# Redesigning a nanobody surface against cytochrome c, one variant at a time

The target is cytochrome c from Gammaproteobacteria, and the binder is a nanobody.

Target sequence: MKRQTALSCAAVLFAVTAVAHGAGEPTPAERAVGYRQSVFHVIAGNFGPMAGMVKGEIPFDAKAFALRAERVAFLSTLPLEGFIPDSRVGKTDAKQEIWDNMDDFKAKMESFQTEAGKLAEAAKTASAIDALKPQFGKVGQACKDCHDKYKED

Starting nanobody sequence: QVQLVESGGGSVQAGGSLRLSCAASGVTSSIFQRGWFRQAPGKQREFVAAIFGWGGFPYYADSVKGRFTITRDNAKNTMYLQMDSLKPEDTAVYYCNASRFGKGGTIEDYWGQGTQVTVSS

The two are predicted to dock like this:
Amino acid sequence: MKRQTALSCAAVLFAVTAVAHGAGEPTPAERAVGYRQSVFHVIAGNFGPMAGMVKGEIPFDAKAFALRAERVAFLSTLPLEGFIPDSRVGKTDAKQEIWDNMDDFKAKMESFQTEAGKLAEAAKTASAIDALKPQFGKVGQACKDCHDKYKED
Amino acid sequence: QVQLVESGGGSVQAGGSLRLSCAASGVTSSIFQRGWFRQAPGKQREFVAAIFGWGGFPYYADSVKGRFTITRDNAKNTMYLQMDSLKPEDTAVYYCNASRFGKGGTIEDYWGQGTQVTVSS
């Protein structure tokens, strides 16, 4: 018998060719989409429990709120770098208007950063949720202002 | 502006399961949270479960944790509540809820009409 080796070589070559499956290197645009979506997911994972506390759905925990507010404030500085030119690709809810109106989009993201920072600062010393509700509302307004204009339904 | 329609309620024996659905329509882009509340006869409406809209991050009332699972299908703009290991104490009208930020950062709540869940022993 010559080949299980001949068979093996052919299988290896086809396996290498099959490894050229669609998991090839992501483009810069695809990386950018993945990056900004990942950051928004982590923001949401921290902001959700804060909203639950504000709504009275879960008990207020001042330490947990402050920690999450600090995380949101830091994370809010990251998504903009993921909106590179021509990066409305693949599966995304981002509207083309972002790239058509980048100065306005950037201003809205900066408003979110500013209000999230203020919330993180207020949360450092707050002992009751009522002290945090007004600034939480301002963060919510910043989220709404951007989403109403730039996010698909 | 936002309309919510529940379905999937019904009667089941203790230990059984039900799956509730909530279809959303209208202007939904600003919704930050969707959830379920329930109201038993003679009691106030109480929180059951919620999911934070953008990331799909759920949280639950202690009384249902481990038994109920909230999920979201973004393509259908539909939220689900899988209710397992049902107890007679779970008998209530279940209400779908959505929350959005309104003017000035206020929270605006929208409610469905409710669906009856009855768990008999």

The structures and binding effects described here are all computed predictions; none was measured.

1. The first variant carried F52V, in the nanobody's CDR2 (residues are numbered sequentially along each chain). It was predicted to bind about as well as the starting design, which stayed the working design. F52 had rested against A44, F47 and G48 of the target. V52 kept A44 and G48 but no longer reached F47, as might be expected of a smaller side chain. Nearby, the binder's Y59 gained a hydrogen bond to the backbone of the target's G48, while Q33 lost its bond to E57. These gains and losses may have roughly cancelled.

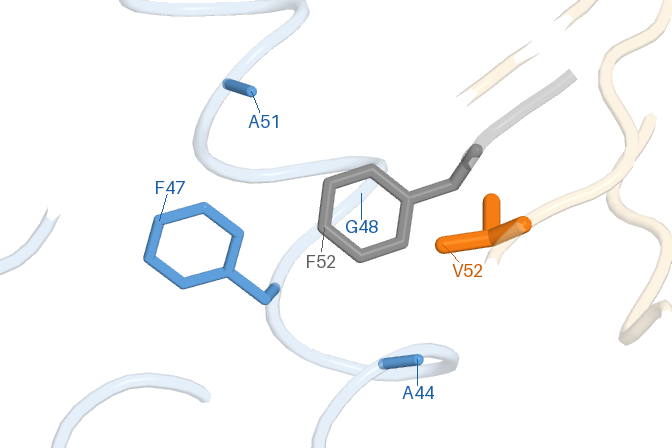
Close-up of F52V beside target residues A44, F47, G48 and A51, with the old side chain in gray, the new one in orange and the target in blue. The close-ups each come from a single predicted structure, whose polar contacts are dashed; a bond that most other predictions lack is treated as absent in the text.

2. Next came three swaps together: Q33N in CDR1, F52L in CDR2 and G104S in CDR3. This variant was a far poorer predicted binder, and the working design stayed as it was. In that design, Q33 hydrogen-bonded to the target's E57, F52 lay against A44, F47 and G48, and the backbone of G104 bonded to Q141. The new model was too uncertain to show what the replacements touched. The contacts therefore cannot explain the drop, and no single swap can be blamed.

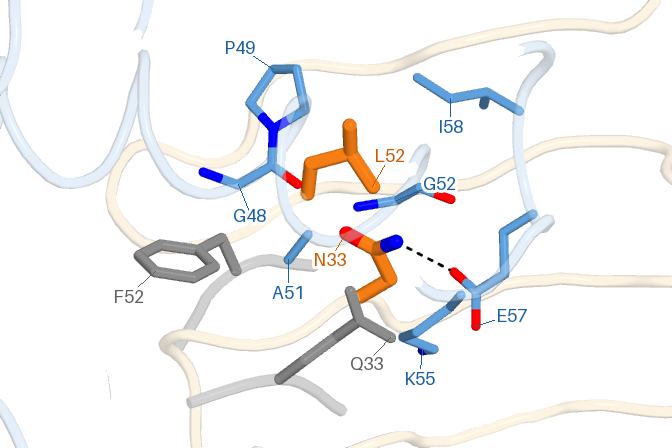
Close-up of F52L and Q33N near target residues G48, P49, A51, G52, K55, E57 and I58.

3. S29Q changed a CDR1 residue at the edge of the interface. By the score it was level with the working design, so it was not carried forward. S29 had hydrogen-bonded to the target's D153 through both its side chain and its backbone. The longer Q29 still lay against D153, but its side chain bonded to the backbone of D148 instead. One polar side chain had probably replaced another at little net cost.

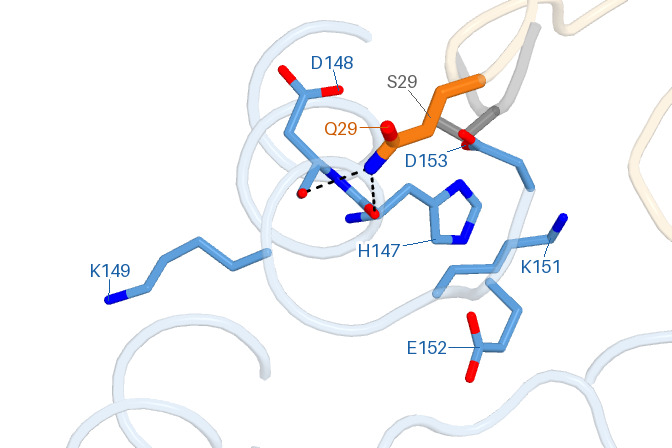
Close-up of S29Q near target residues H147, D148, K149, K151, E152 and D153.

4. Another triple variant combined T28D in CDR1 with R100K and G105W in CDR3. It was predicted to bind worse, and the working design was kept. D28, like T28, only grazed the target's D153. R100 had sat near K144, a residue of the same charge, whereas K100 made no lasting contact. W105 spread over G137, K138 and Q141, but the backbone bonds from G104 and G105 to Q141 were gone, and F101 lost its contact with F47. The bulk of tryptophan may have disturbed this loop, though the three swaps cannot be separated.

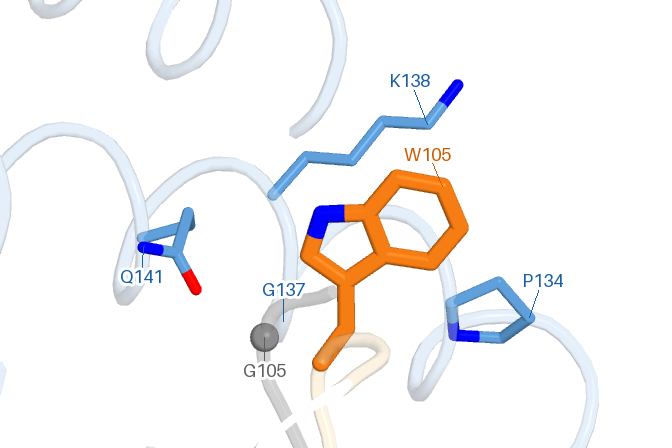
Close-up of G105W with target residues P134, G137, K138 and Q141.

5. T28S was tested alone in CDR1. It was a better predicted binder than the starting design and became the new working design. The swap trimmed a methyl group from a residue that only skimmed the target's D153, and S28 touched it just as lightly. The one visible gain was next door, where the binder's S29 now also rested against K151. A smaller side chain may have let the loop settle a little closer, but the contacts give only thin support for that.

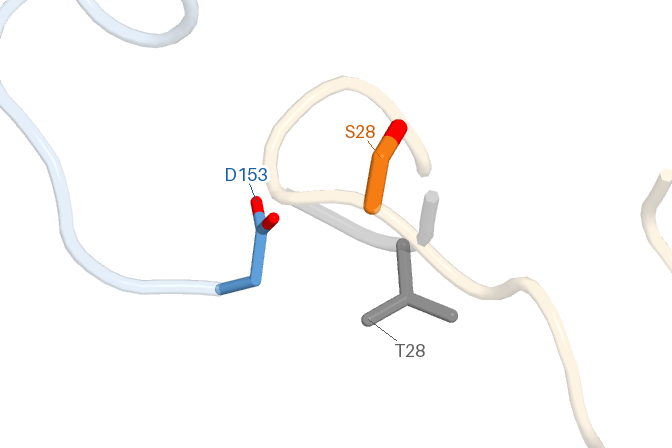
Close-up of T28S near target residue D153.

6. S30G, also in CDR1, was made on the design carrying S28. It was predicted to impair binding, so S30 stayed. The serine had made only light contact with the target's K144 and D148, and G30 made none that lasted. The neighboring S29 gained a hydrogen bond to D148 but lost its bond to D153 and its contact with K151, while Q33 moved off K55. Glycine has no side chain and adds backbone freedom, which may have let this loop resettle.

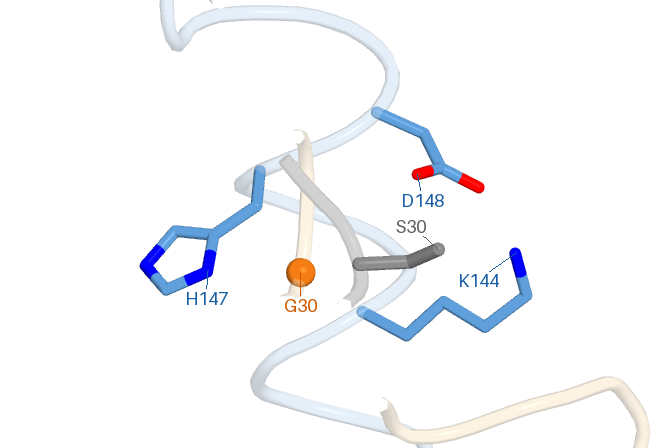
Close-up of S30G with target residues K144, H147 and D148.

7. G105A placed a small methyl group in CDR3. The modelled interaction was essentially unchanged in strength, and the working design was retained. A105 touched the target's G137 and K138, while the backbone hydrogen bonds from G104 and G105 to Q141 disappeared. The new contacts may have made up for the lost bonds. The same two bonds had vanished in the G105W variant, so their loss alone probably does not account for that variant's poorer prediction.

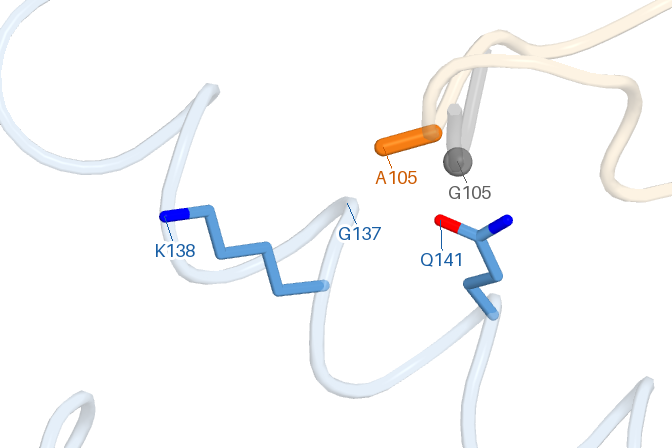
Close-up of G105A near target residues G137, K138 and Q141.

8. Q33N now stood by itself in CDR1. This variant was inferior by the score, and Q33 was kept. In the working design, Q33 lay along the target's K55 and hydrogen-bonded to E57. N33 carries the same amide group on a shorter side chain, and it only brushed both residues. The likely reason is lost reach, since the polar chemistry itself had not changed.

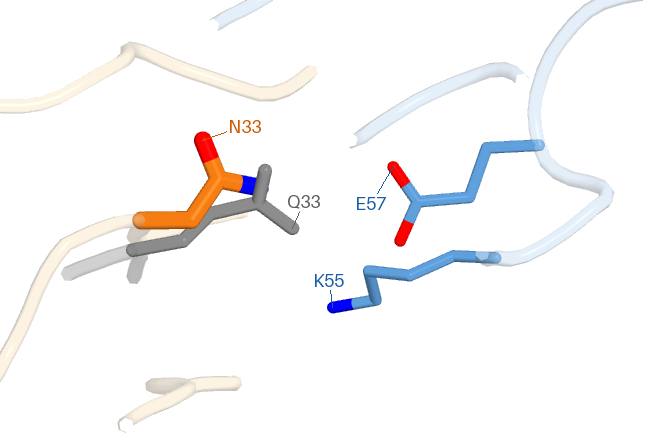
Close-up of Q33N between target residues K55 and E57.

9. Three swaps came together here: F52Q and F57L in CDR2, and I107E in CDR3. Predicted binding was far worse, and none was carried forward. Q52 still met the target's A44 and G48 but lost F47. L57 lost all of the contacts that F57 had made with H41, A44 and G45, and E107 stayed against K55, as I107 had. The whole binder also shifted, and W54 came away from H147. Losing the aromatic ring at 57 may have loosened this side, but the swaps cannot be told apart.

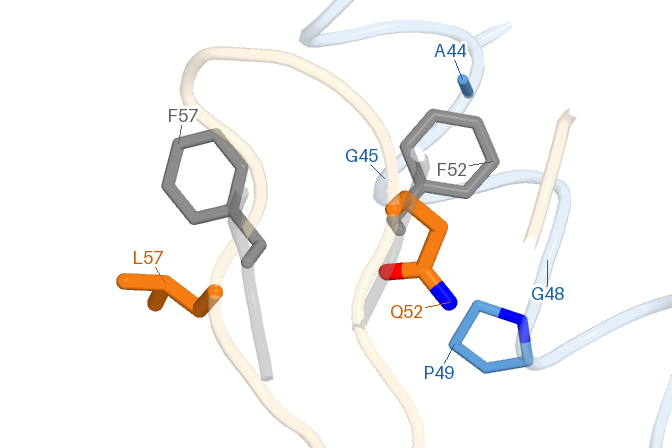
Close-up of F52Q and F57L near target residues A44, G45, G48 and P49, with the old binder laid onto the new pose.

10. F52R put a long, positively charged side chain into CDR2. The variant was predicted to improve binding and became the working design, now carrying S28 and R52. F52 had rested on the target's A44, F47 and G48. R52 instead lay over G48 and G52 and formed a salt bridge with E57. That pairing of opposite charges is the likeliest source of the gain. It outweighed some losses in CDR1, where S29 gave up its hydrogen bond to D153 and its contact with K151.

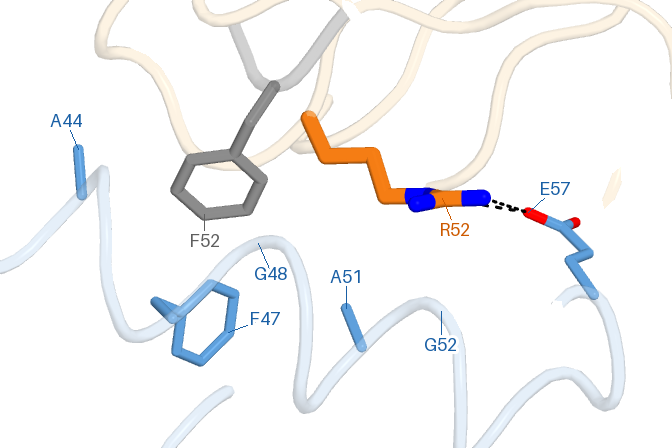
Close-up of F52R with target residues A44, F47, G48, A51, G52 and E57.

11. The next variant joined S30G in CDR1, R52F in CDR2 and G102S in CDR3. It was a poorer predicted binder, so the working design held. F52 returned to the target's A44, F47 and G48, and the salt bridge with E57 was lost, although Y59 now hydrogen-bonded to E57. G30 only grazed D148, where S30 had rested on K144, and S102 touched Q141 as faintly as G102 had. The missing charge pair is a plausible cause, but the other two swaps may have contributed.

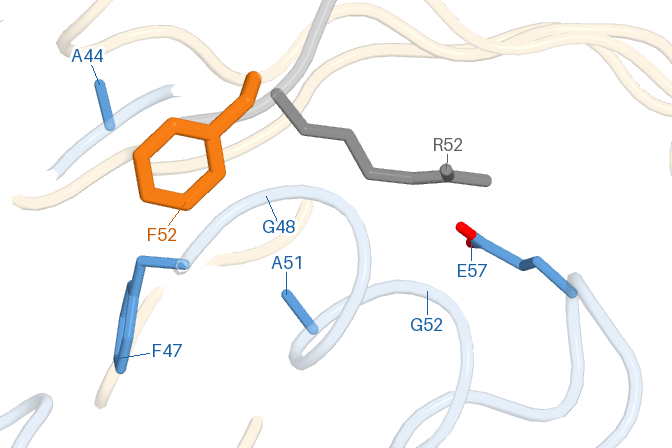
Close-up of R52F with target residues A44, F47, G48, A51, G52 and E57.

12. Q33N was tried again, this time alongside R52. Once more the modelled interaction grew weaker, and Q33 remained. N33 kept the hydrogen bond to the target's E57 but lost the contact with K55. Around it, F37 came off E57 and F32 came off F47, while R52, W54 and N97 each gained a hydrogen bond to the target. The shorter side chain again seems the likely problem: even with the bond to E57 intact, it did not cover K55.

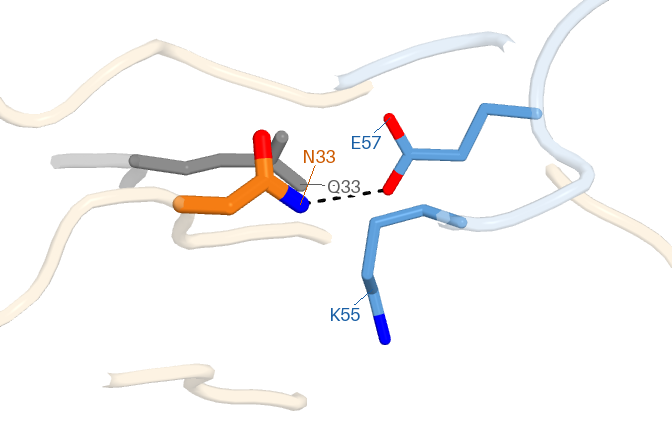
Close-up of Q33N with target residues K55 and E57.

13. This variant combined R52K and Y59T in CDR2 with I107L in CDR3. It was predicted to bind far worse, and all three swaps were dropped. K52 kept the positive charge but touched only the target's G48, without the salt bridge to E57. T59 lost the contacts that Y59 had made with G48 and P49, while L107 still met K55. Lysine's different shape and the loss of tyrosine's ring may both have hurt, but their shares are unknown.

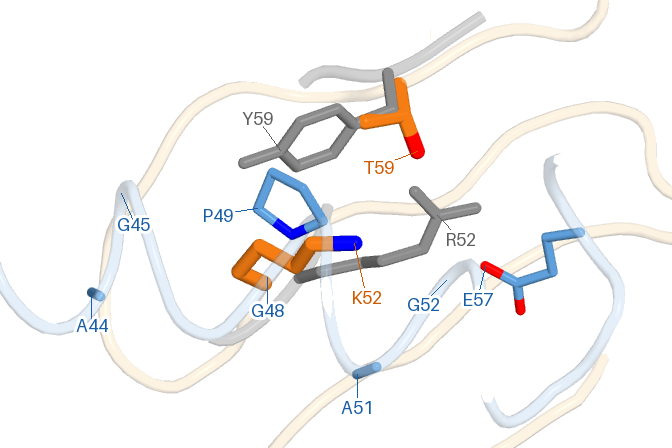
Close-up of R52K and Y59T near target residues A44, G45, G48, P49, A51, G52 and E57.

14. F101M altered the tip of CDR3. By the score this variant was far inferior, and F101 stayed. The phenylalanine had sat among the target's F47, F136 and G140. With methionine, the model gave no reliable placement, so its contacts cannot be described. Methionine is also greasy but has no aromatic ring, which suggests that the flat, rigid ring matters in this pocket.

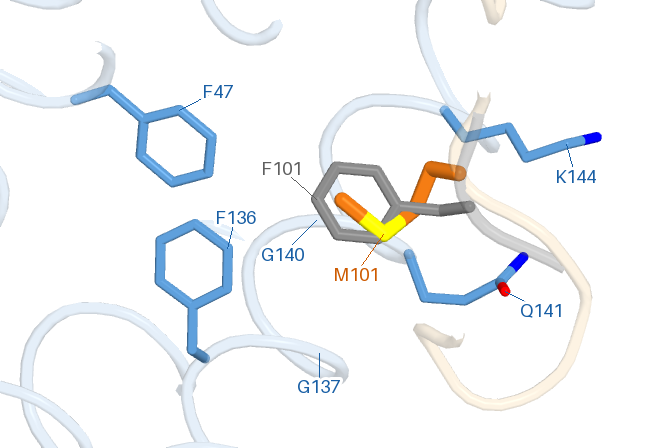
Close-up of F101M with target residues F47, F136, G137, G140, Q141 and K144.

15. S30G in CDR1 was combined with R100T and G102S in CDR3. This variant was a better predicted binder and became the working design. G30 only skimmed the target's K144 and D148, T100 lightly touched K144, and S102 stayed at the margin of Q141. S29 gained a hydrogen bond to the backbone of K151, and W54 gained one to H147. Removing a positive charge from the neighborhood of K144 may have helped, but the credit cannot be divided among the three.

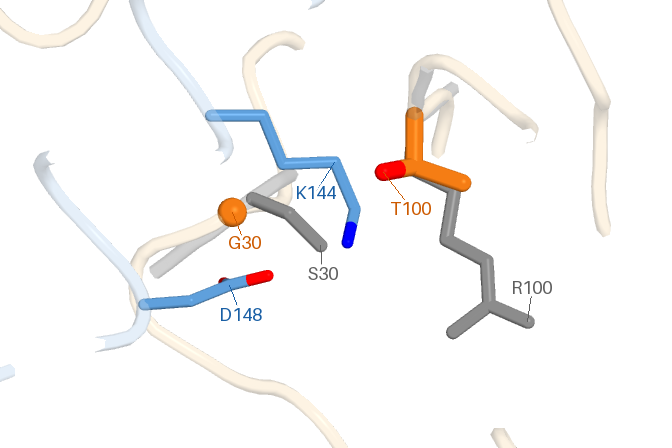
Close-up of S30G and R100T near target residues K144 and D148.

16. S99G removed a small polar side chain from CDR3. Predicted binding was much weaker, and S99 was retained. The serine had hydrogen-bonded to the target's K55, and glycine, with no side chain, could not. Other contacts went too: F32 left K55, while Q33 and F37 both lost E57. A new backbone bond from K103 to Q141 did not make up for this. The lost polar contact with K55 is the simplest explanation.

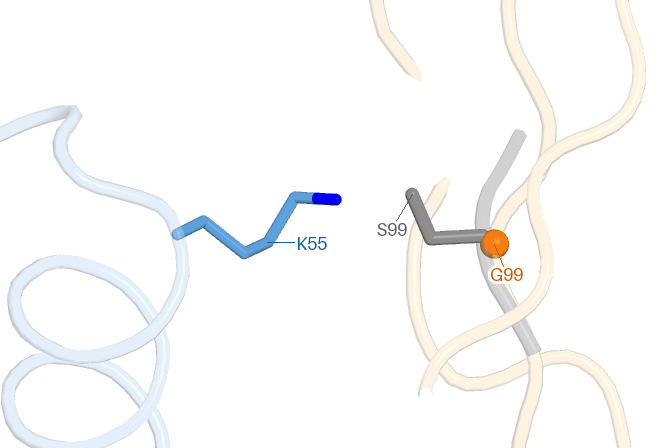
Close-up of S99G with target residue K55.

The best design overall was the variant with S30G, R100T and G102S, which also carried T28S and F52R from earlier rounds. It was predicted to bind far better than the starting design.

Final nanobody sequence: QVQLVESGGGSVQAGGSLRLSCAASGVSSGIFQRGWFRQAPGKQREFVAAIRGWGGFPYYADSVKGRFTITRDNAKNTMYLQMDSLKPEDTAVYYCNASTFSKGGTIEDYWGQGTQVTVSS

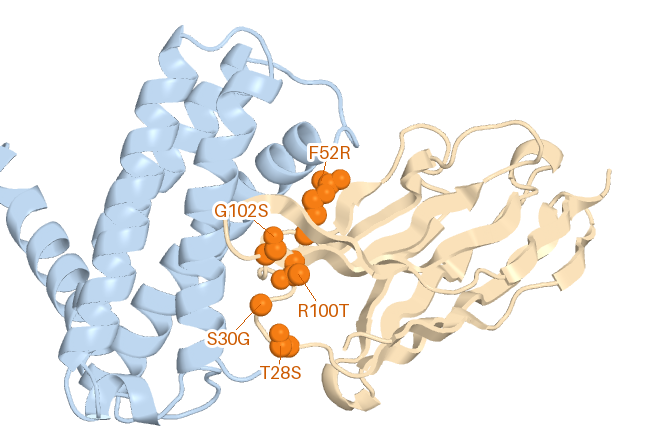
The whole final complex, with the target in pale blue, the binder in pale orange and the side chains that differ from the start shown as orange spheres.

What does this target want from a binder? The predictions favor an aromatic side chain at 101, set among the target's F47, F136, G137 and G140; methionine there was strongly disfavored. They also favor arginine at 52, where it can pair with E57. Phenylalanine and valine scored alike there before arginine was found, and lysine, tested only in a group, lost the salt bridge.

The target's K55 and E57 reward polar side chains of the right length. Glutamine at 33 reaches both, and asparagine fell short in both single tests. Serine at 99 bonds to K55 and should not become glycine. D109 forms a salt bridge with K55 in the model, but it was never varied.

F57 and Y59 supply aromatic contacts with the helical surface around H41 to P49. Both look worth keeping, though each was replaced only alongside other swaps. At 107, isoleucine rests on K55, and its replacements were likewise never isolated.

The edges are less settled. Serine is favored over threonine at 28, while serine and glutamine scored alike at 29. Glycine at 30 was unfavorable alone but part of the best combination, so its value seems to depend on its surroundings. Near K144, avoiding extra positive charge at 100 is sensible but unproven. At 105, glycine and alanine were equivalent, and bulky tryptophan is best approached with caution.